Client: A phenylalanine, one of an adjacent pair, stands out among the charged side chains of my mostly helical site. The target is phage T4's uncharacterized 8.1 kDa protein in the rIIA-Gp60 intergenic region.

Target: MKSYKVNLELFDKAVHREYRIIQRFFDMGEAEEFKTRFKDIRDKIQSDTATKDELLEVAEVIKRNMN

Starting nanobody: QVQLVESGGGLVQPGGSLRLSCAASGFSFEEDIGILMGWFRQAPGQGLEAVAAITVGTGIAYYADSVKGRFTISRDNSKNTLYLQMNSLRAEDTAVYYCAARTGGGGDNEYGFDYWGQGTLVTVSS

The predicted pose of the binder on its target:
């Protein structure tokens, strides 16, 4: 089964943009929960322990935020 | 030709409940990735306010502070439909409610949603 290595620069940019969208439309609590969740996912990527579902979440955030 | 069609609005007493639906066509909740669906509302004489959003693929939901604990956003990917369950309704929830989609592929809105429905009116009144 093929897997892609996550480009952490693209990940960080996409997560930052998504954070700003959540903060703008909703509230700081929702934005901070999102940030904490994706910080945890980032750590798992670096330790090679992220699940397929977590990597799908990453792909979705990148796709929706990197045009 | 993306199309979003809301339904389920109406007149309801304070404390009551309504369920809004949004049928989507032109893209697939099951097959497309990176879709964020949302509900927005506009009260008379006011600007557009975000109510809730959900990531279609992973089911992660976000809510405005004013609706937390009362409203639930959900979706059924097999039906290509977004929902908003509204409980404990208050007069200040009176608004036109819009379904919106953020797909990342072609929107003209800066940090916003690309596609919008025509809206459904919710009136909360004694």
């Amino acid at each position: 089964m093929k897997s892609y290595k996550v480009n952490l620069e693209l990940f960080d940019k996409a997560v930052h943009r998504e954070y700003r969208i959540i903060q703008r439309f909703f509230d700081m609590g929702e934005a901070e929960e999102f940030k904490t969740r994706f910080k945890d996912i980032r750590d798992k990527i670096q330790s090679d322990t992220a699940t397929k579902d977590e990597l799908l979440e990453v792909a979705e955030v990148i796709k929706r935020n990197m045009n | 030709q993306v199309q979003l069609v809301e339904s389920g609005g109406g007149l309801v007493q304070p404390g009551g409940s309504l369920r809004l639906s949004c049928a989507a066509s032109g893209f697939s909740f099951e097959e497309d990735i990176g879709i964020l669906m949302g509900w927005f509302r506009q009260a008379p004489g006011q600007g557009l306010e975000a109510v809730a959003a959900i990531t279609v693929g992973t089911g992660i939901a976000y809510y405005a502070d004013s609706v937390k604990g009362r409203f639930t956003i959900s979706r059924d990917n097999s039906k290509n439909t977004l929902y908003l369950q509204m409980n404990s309704l208050r007069a200040e929830d009176t608004a036109v409610y819009y379904c919106a989609a953020r797909t990342g592929g072609g929107g003209d809105n800066e940090y916003g949603f690309d596609y919008w429905g025509q809206g459904t009116l919710v009136t909360v009144s004694s």

Consultant: None of these binders has been made or tested, so structures and binding effects alike are predictions. Numbering is sequential along each chain, and residues are the binder's unless I assign them to the target.

Client: What does Gly57Arg do to affinity?

Consultant: It raises predicted affinity. In CDR2, glycine only grazes target Glu60, whereas arginine lies against it. A long, positive side chain plausibly suits that acidic spot, although Leu36 eases away from target Arg64. This mutant becomes the working design.

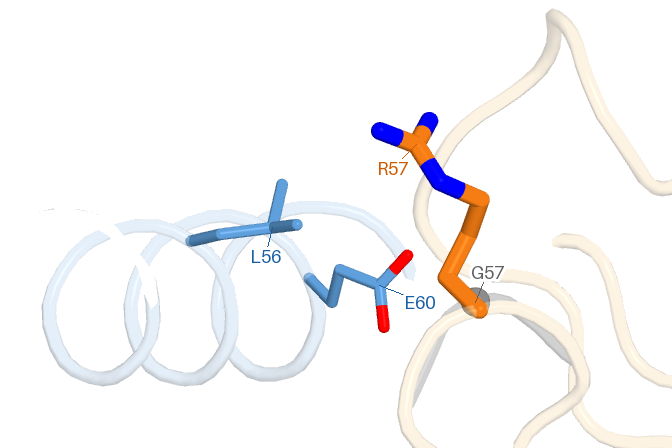
Gly57Arg, old side chain gray and new orange, with target Leu56 and Glu60 in blue. Here and below, any dashes link polar atoms that lie close in one sampled model; the text follows the consensus of the predictions, so the two can differ.

Client: My colleague thinks Leu36Asp binds more poorly than the working design. What is your opinion?

Consultant: It is predicted to bind far more poorly. Leu36 in CDR1 only brushes target Arg64, yet aspartate leaves no reliable bound arrangement to interpret. Partly burying a charge may be costly, even near an arginine. Leucine stays.

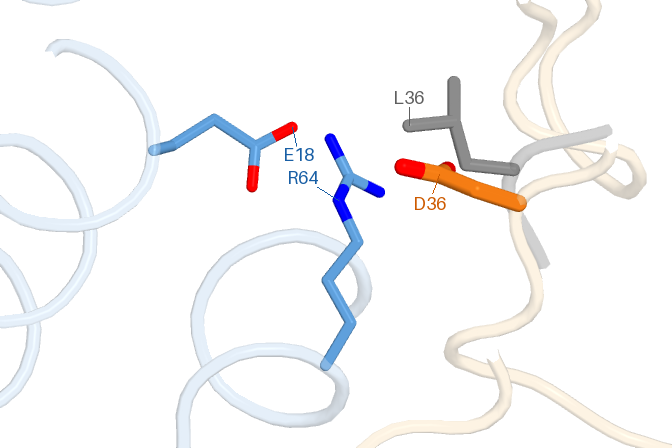
Leu36Asp with target Glu18 and Arg64.

Client: Would ordering Ile33Tyr give me a better binder?

Consultant: No, expect an equivalent one. This CDR1 isoleucine rests on target Lys63. Tyrosine keeps that contact and adds target Ala59, while Arg57 forms a salt bridge with target Glu60. The additions bring no clear benefit, so isoleucine remains.

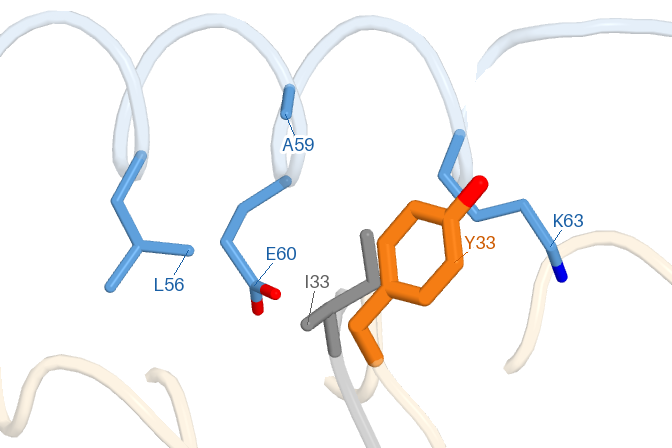
Ile33Tyr with target Leu56, Ala59, Glu60 and Lys63.

Client: Tighter or looser binding after Arg57Ser?

Consultant: Much looser, as modelled. Serine hydrogen-bonds to target Glu60, where arginine lies against it. Since both glycine and serine trail arginine, its reach, its charge or both probably matter. We keep Arg57.

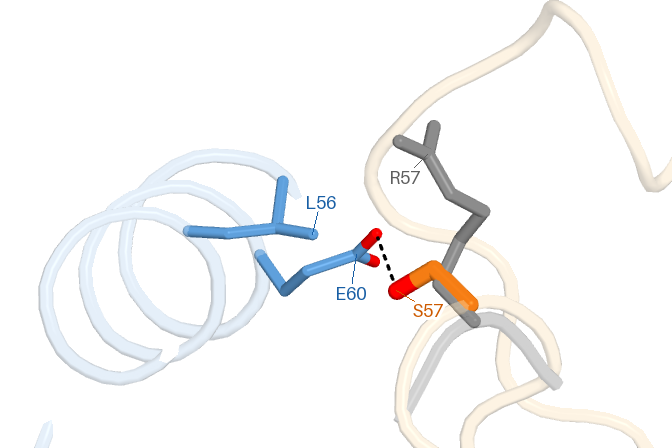
Arg57Ser with target Leu56 and Glu60.

Client: How does Arg102Asn affect affinity?

Consultant: It lowers computed affinity. From CDR3, arginine touches target Ile21 and Arg64, hydrogen-bonding to the latter's backbone and to target Asn65. Asparagine retains only the packing against target Arg64. Relieving the closeness of two positive charges apparently cannot repay those losses, even with new hydrogen bonds elsewhere. Arginine stays.

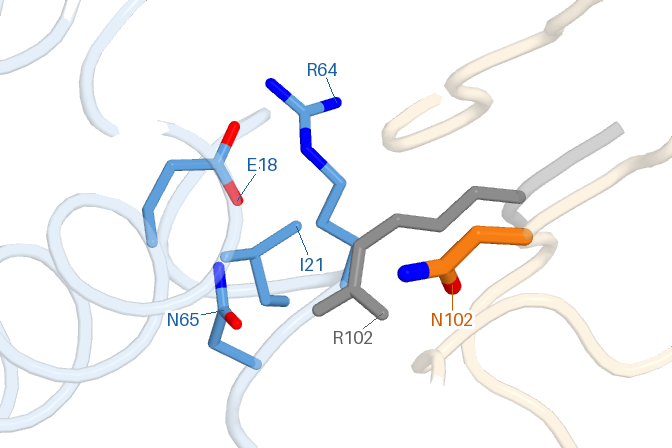
Arg102Asn with target Glu18, Ile21, Arg64 and Asn65.

Client: Is Gly34Ser a weaker binder, as my colleague suspects, or not?

Consultant: Yes, far weaker in the prediction. This CDR1 glycine makes a backbone hydrogen bond to target Glu60. Serine instead presses against target Glu60 and Lys63, and framework Phe40 loses target Phe25. Perhaps even a small side chain here shifts how the binder sits. The swap is dropped.

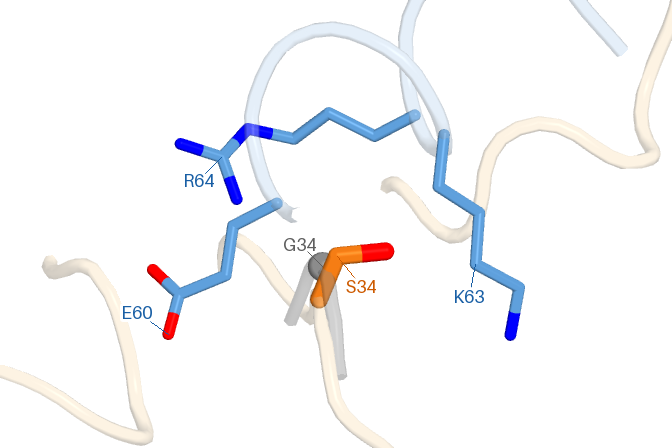
Gly34Ser with target Glu60, Lys63 and Arg64.

Client: Would I get a better binder with Gly104Thr?

Consultant: No, the prediction is an equivalent binder. Either residue at this CDR3 position merely skims target Lys63 and Arg64. CDR1 gains backbone hydrogen bonds to both, while Arg57 loses its packing against target Glu60, so the changes may cancel. Glycine remains.

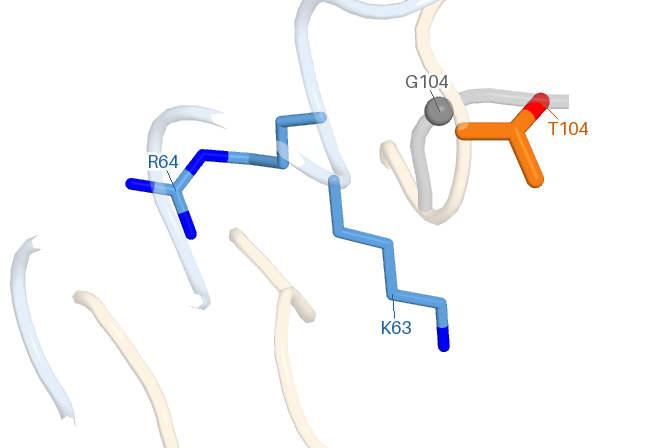
Gly104Thr with target Lys63 and Arg64.

Client: Tighter or looser with Tyr111Glu?

Consultant: Tighter, by prediction. Tyrosine in CDR3 leans on target Arg24, and glutamate turns that contact into a salt bridge. With target Arg17 and Arg20 along the same helix, a negative charge probably suits this patch, despite Arg102 losing its hydrogen bond to the target backbone. Glu111 joins Arg57 in the working design.

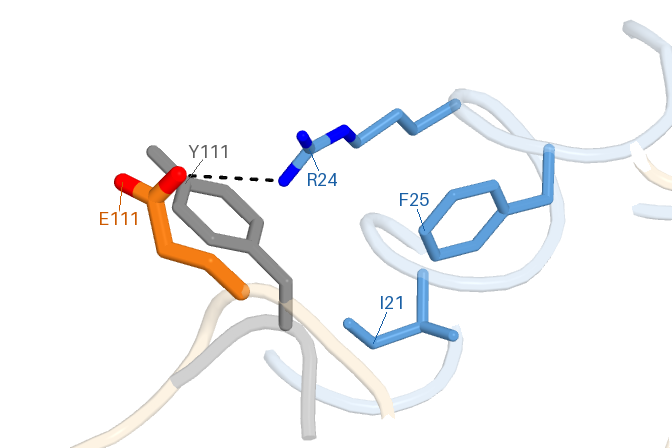
Tyr111Glu with target Ile21, Arg24 and Phe25.

Client: What happens to affinity with Glu110Gln?

Consultant: Nothing meaningful; modelled affinity holds steady. Glutamine still lies against target Arg17 but gives up glutamate's salt bridge to it. A new hydrogen bond from the Gly104 backbone to target Asn67 may compensate, or this CDR3 bridge may be worth little. We retain Glu110.

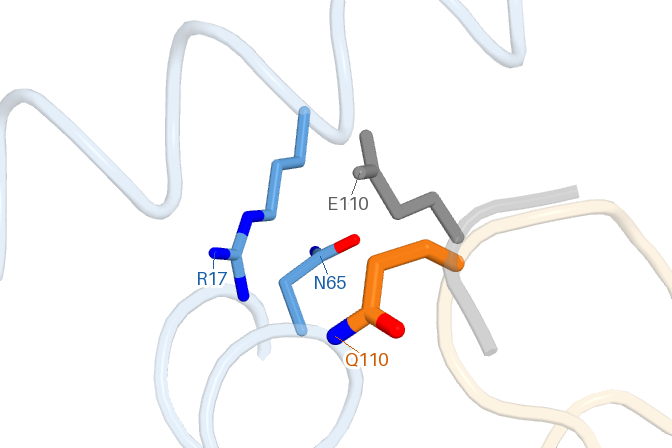
Glu110Gln with target Arg17 and Asn65.

Client: My colleague expects poorer binding from Asp108Asn. Do you?

Consultant: No, predicted binding is comparable. This CDR3 aspartate hardly reaches target Arg17, and asparagine finds no lasting partner, suggesting that the charge here contributes little. The working design is unchanged.

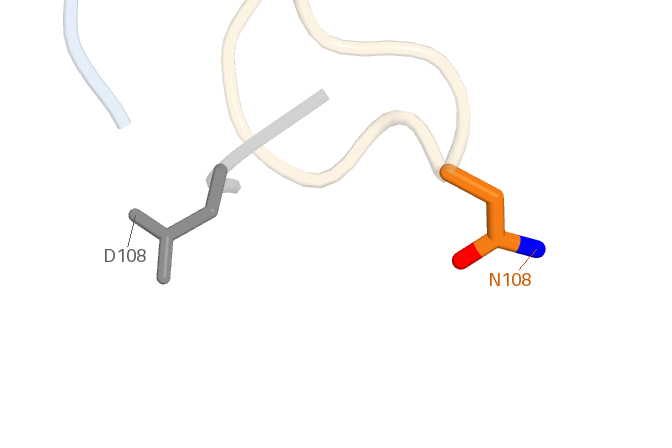
Asp108Asn, with the old binder laid onto the new pose and no target residue close enough to draw.

Client: Would ordering Thr58Leu improve on what I have?

Consultant: Yes, it is computed to bind better. Threonine in CDR2 meets only target Leu56, while leucine spans target Asp53, Leu56 and Glu57. The larger hydrophobic side chain probably covers the helix better, since even acidic residues offer carbon atoms to rest against. Ile33 also gains a backbone hydrogen bond to target Lys63. Leu58 is carried forward.

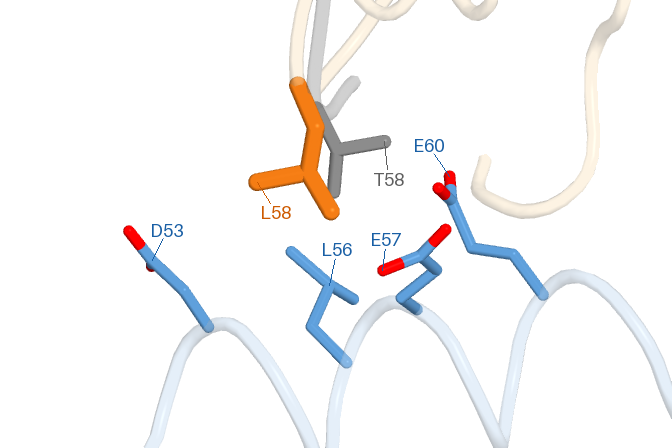
Thr58Leu with target Asp53, Leu56, Glu57 and Glu60.

Client: Is binding tighter or looser after Arg102Leu?

Consultant: Far looser, the prediction says. Like asparagine, leucine keeps contact with target Arg64 but loses target Ile21 and the hydrogen bond to target Asn65. A polar and a hydrophobic replacement both fall short, which suggests the position needs length and a hydrogen-bonding tip together. Arg102 stays.

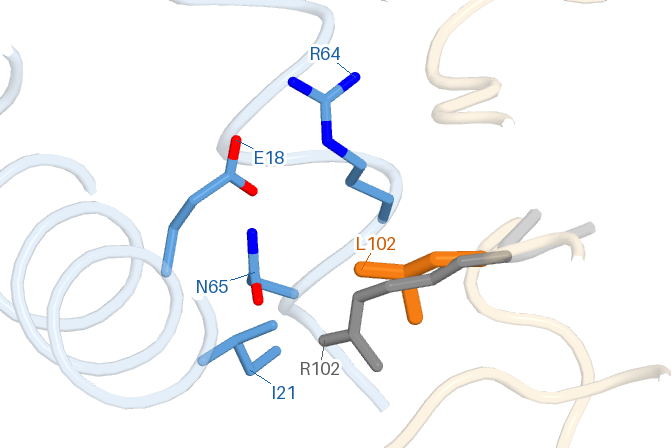
Arg102Leu with target Glu18, Ile21, Arg64 and Asn65.

Client: What does Ala53Ile do to affinity?

Consultant: It lowers expected affinity. Both side chains reach from CDR2 to target Phe26, the phenylalanine you mention. With isoleucine, some contacts appear elsewhere, but Gly34 and Leu36 let go of target Arg64, and Lys68 loses its salt bridge to target Asp27. The extra bulk may tilt the binder, and we keep alanine.

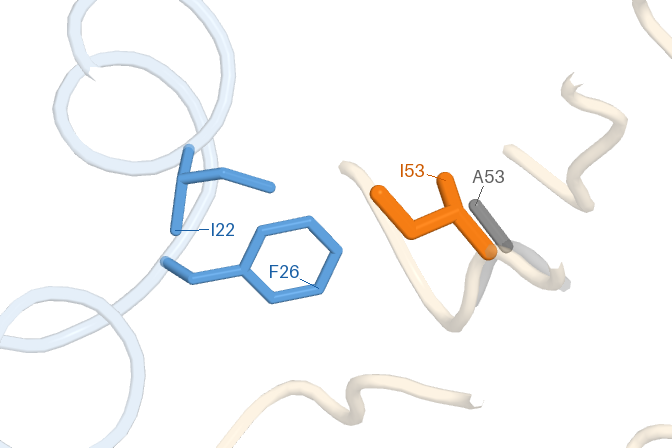
Ala53Ile with target Ile22 and Phe26.

Client: Do you share my colleague's view that Gly105Thr binds more poorly?

Consultant: No, modelled binding is similar. This CDR3 glycine sits at the fringe of target Lys63, Arg64 and Asn67, and threonine just brushes the last. Arg102 gains a salt bridge to target Glu18 as Glu110 loses one to target Arg17, possibly an even trade. The mutant is set aside.

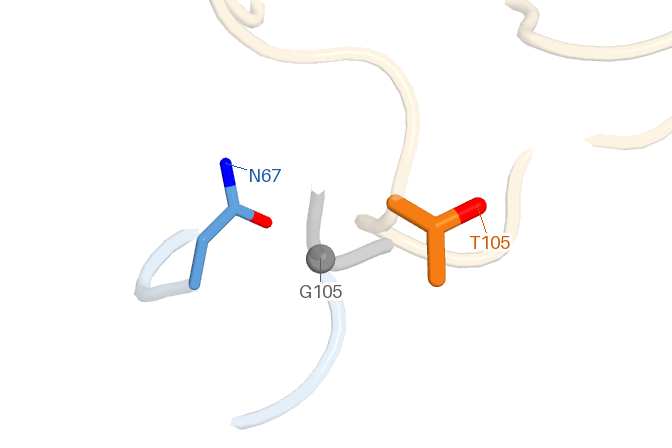
Gly105Thr with target Asn67.

Client: Would Ile33Tyr on the present working design give me a better binder?

Consultant: No, a far worse one, as predicted. Both residues contact target Glu60 and Lys63, but tyrosine forfeits the backbone hydrogen bond to the latter. Gly34 and Leu36 also lose target Arg64, and Leu58 loses target Asp53. The same swap is neutral before Glu111 and Leu58 arrive, so the ring may be harder to accommodate in their presence. Isoleucine stays.

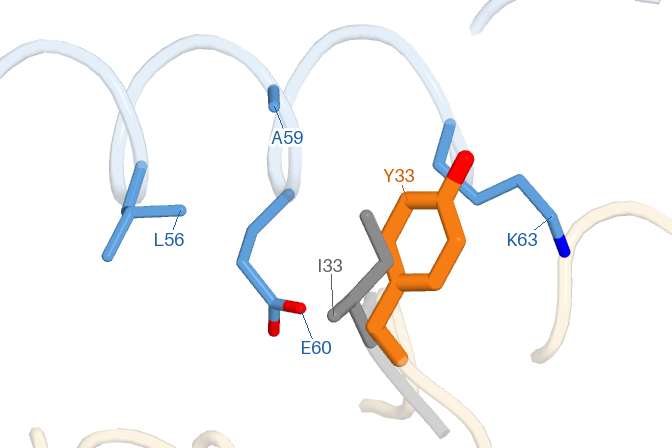
Ile33Tyr in the Leu58 and Glu111 background, with target Leu56, Ala59, Glu60 and Lys63.

Client: Which design comes out best overall?

Consultant: The one carrying Gly57Arg, Thr58Leu and Tyr111Glu. It is predicted to bind far better than the start, though confidence in its interface is moderate.

Its sequence: QVQLVESGGGLVQPGGSLRLSCAASGFSFEEDIGILMGWFRQAPGQGLEAVAAITVRLGIAYYADSVKGRFTISRDNSKNTLYLQMNSLRAEDTAVYYCAARTGGGGDNEEGFDYWGQGTLVTVSS

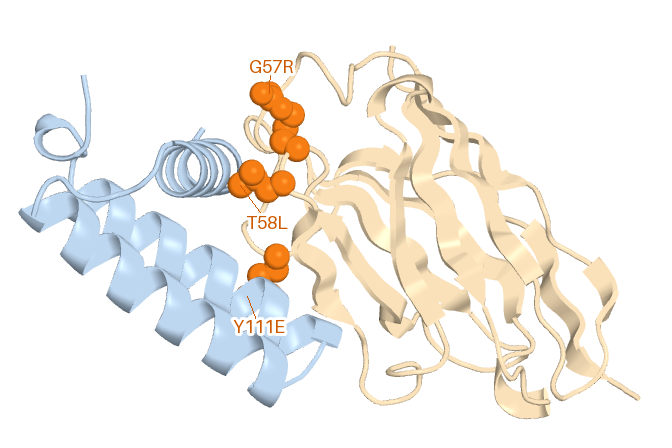
The final complex, target pale blue and binder pale orange, with Arg57, Leu58 and Glu111 as orange spheres.

Client: So what does this target want from a binder?

Consultant: The predictions favor a hydrophobic cradle for target Phe25 and Phe26, built from Phe40, Ala50, Tyr62, Phe113 and a small Ala53, although only the last is probed by a swap. Along the target's acidic stretch from Asp53 to Glu60, they favor a long, positive Arg57 beside a hydrophobic Leu58. Arg102 supplies reach to target Ile21 and a hydrogen bond to target Asn65, while Ile33 and Gly34 offer backbone hydrogen bonds to target Glu60, Lys63 and Arg64.

They also favor an acid at position 111, facing the target's arginines. Its partner shifts from target Arg24 to Arg20 in the final design, so matching the patch may matter more than any one pairing. Swaps at 104, 105, 108 and 110 change little. On these predictions, avoid shortening Arg57 or Arg102, putting aspartate at 36, enlarging Gly34 or Ala53, or adding Tyr33 once Leu58 and Glu111 are present.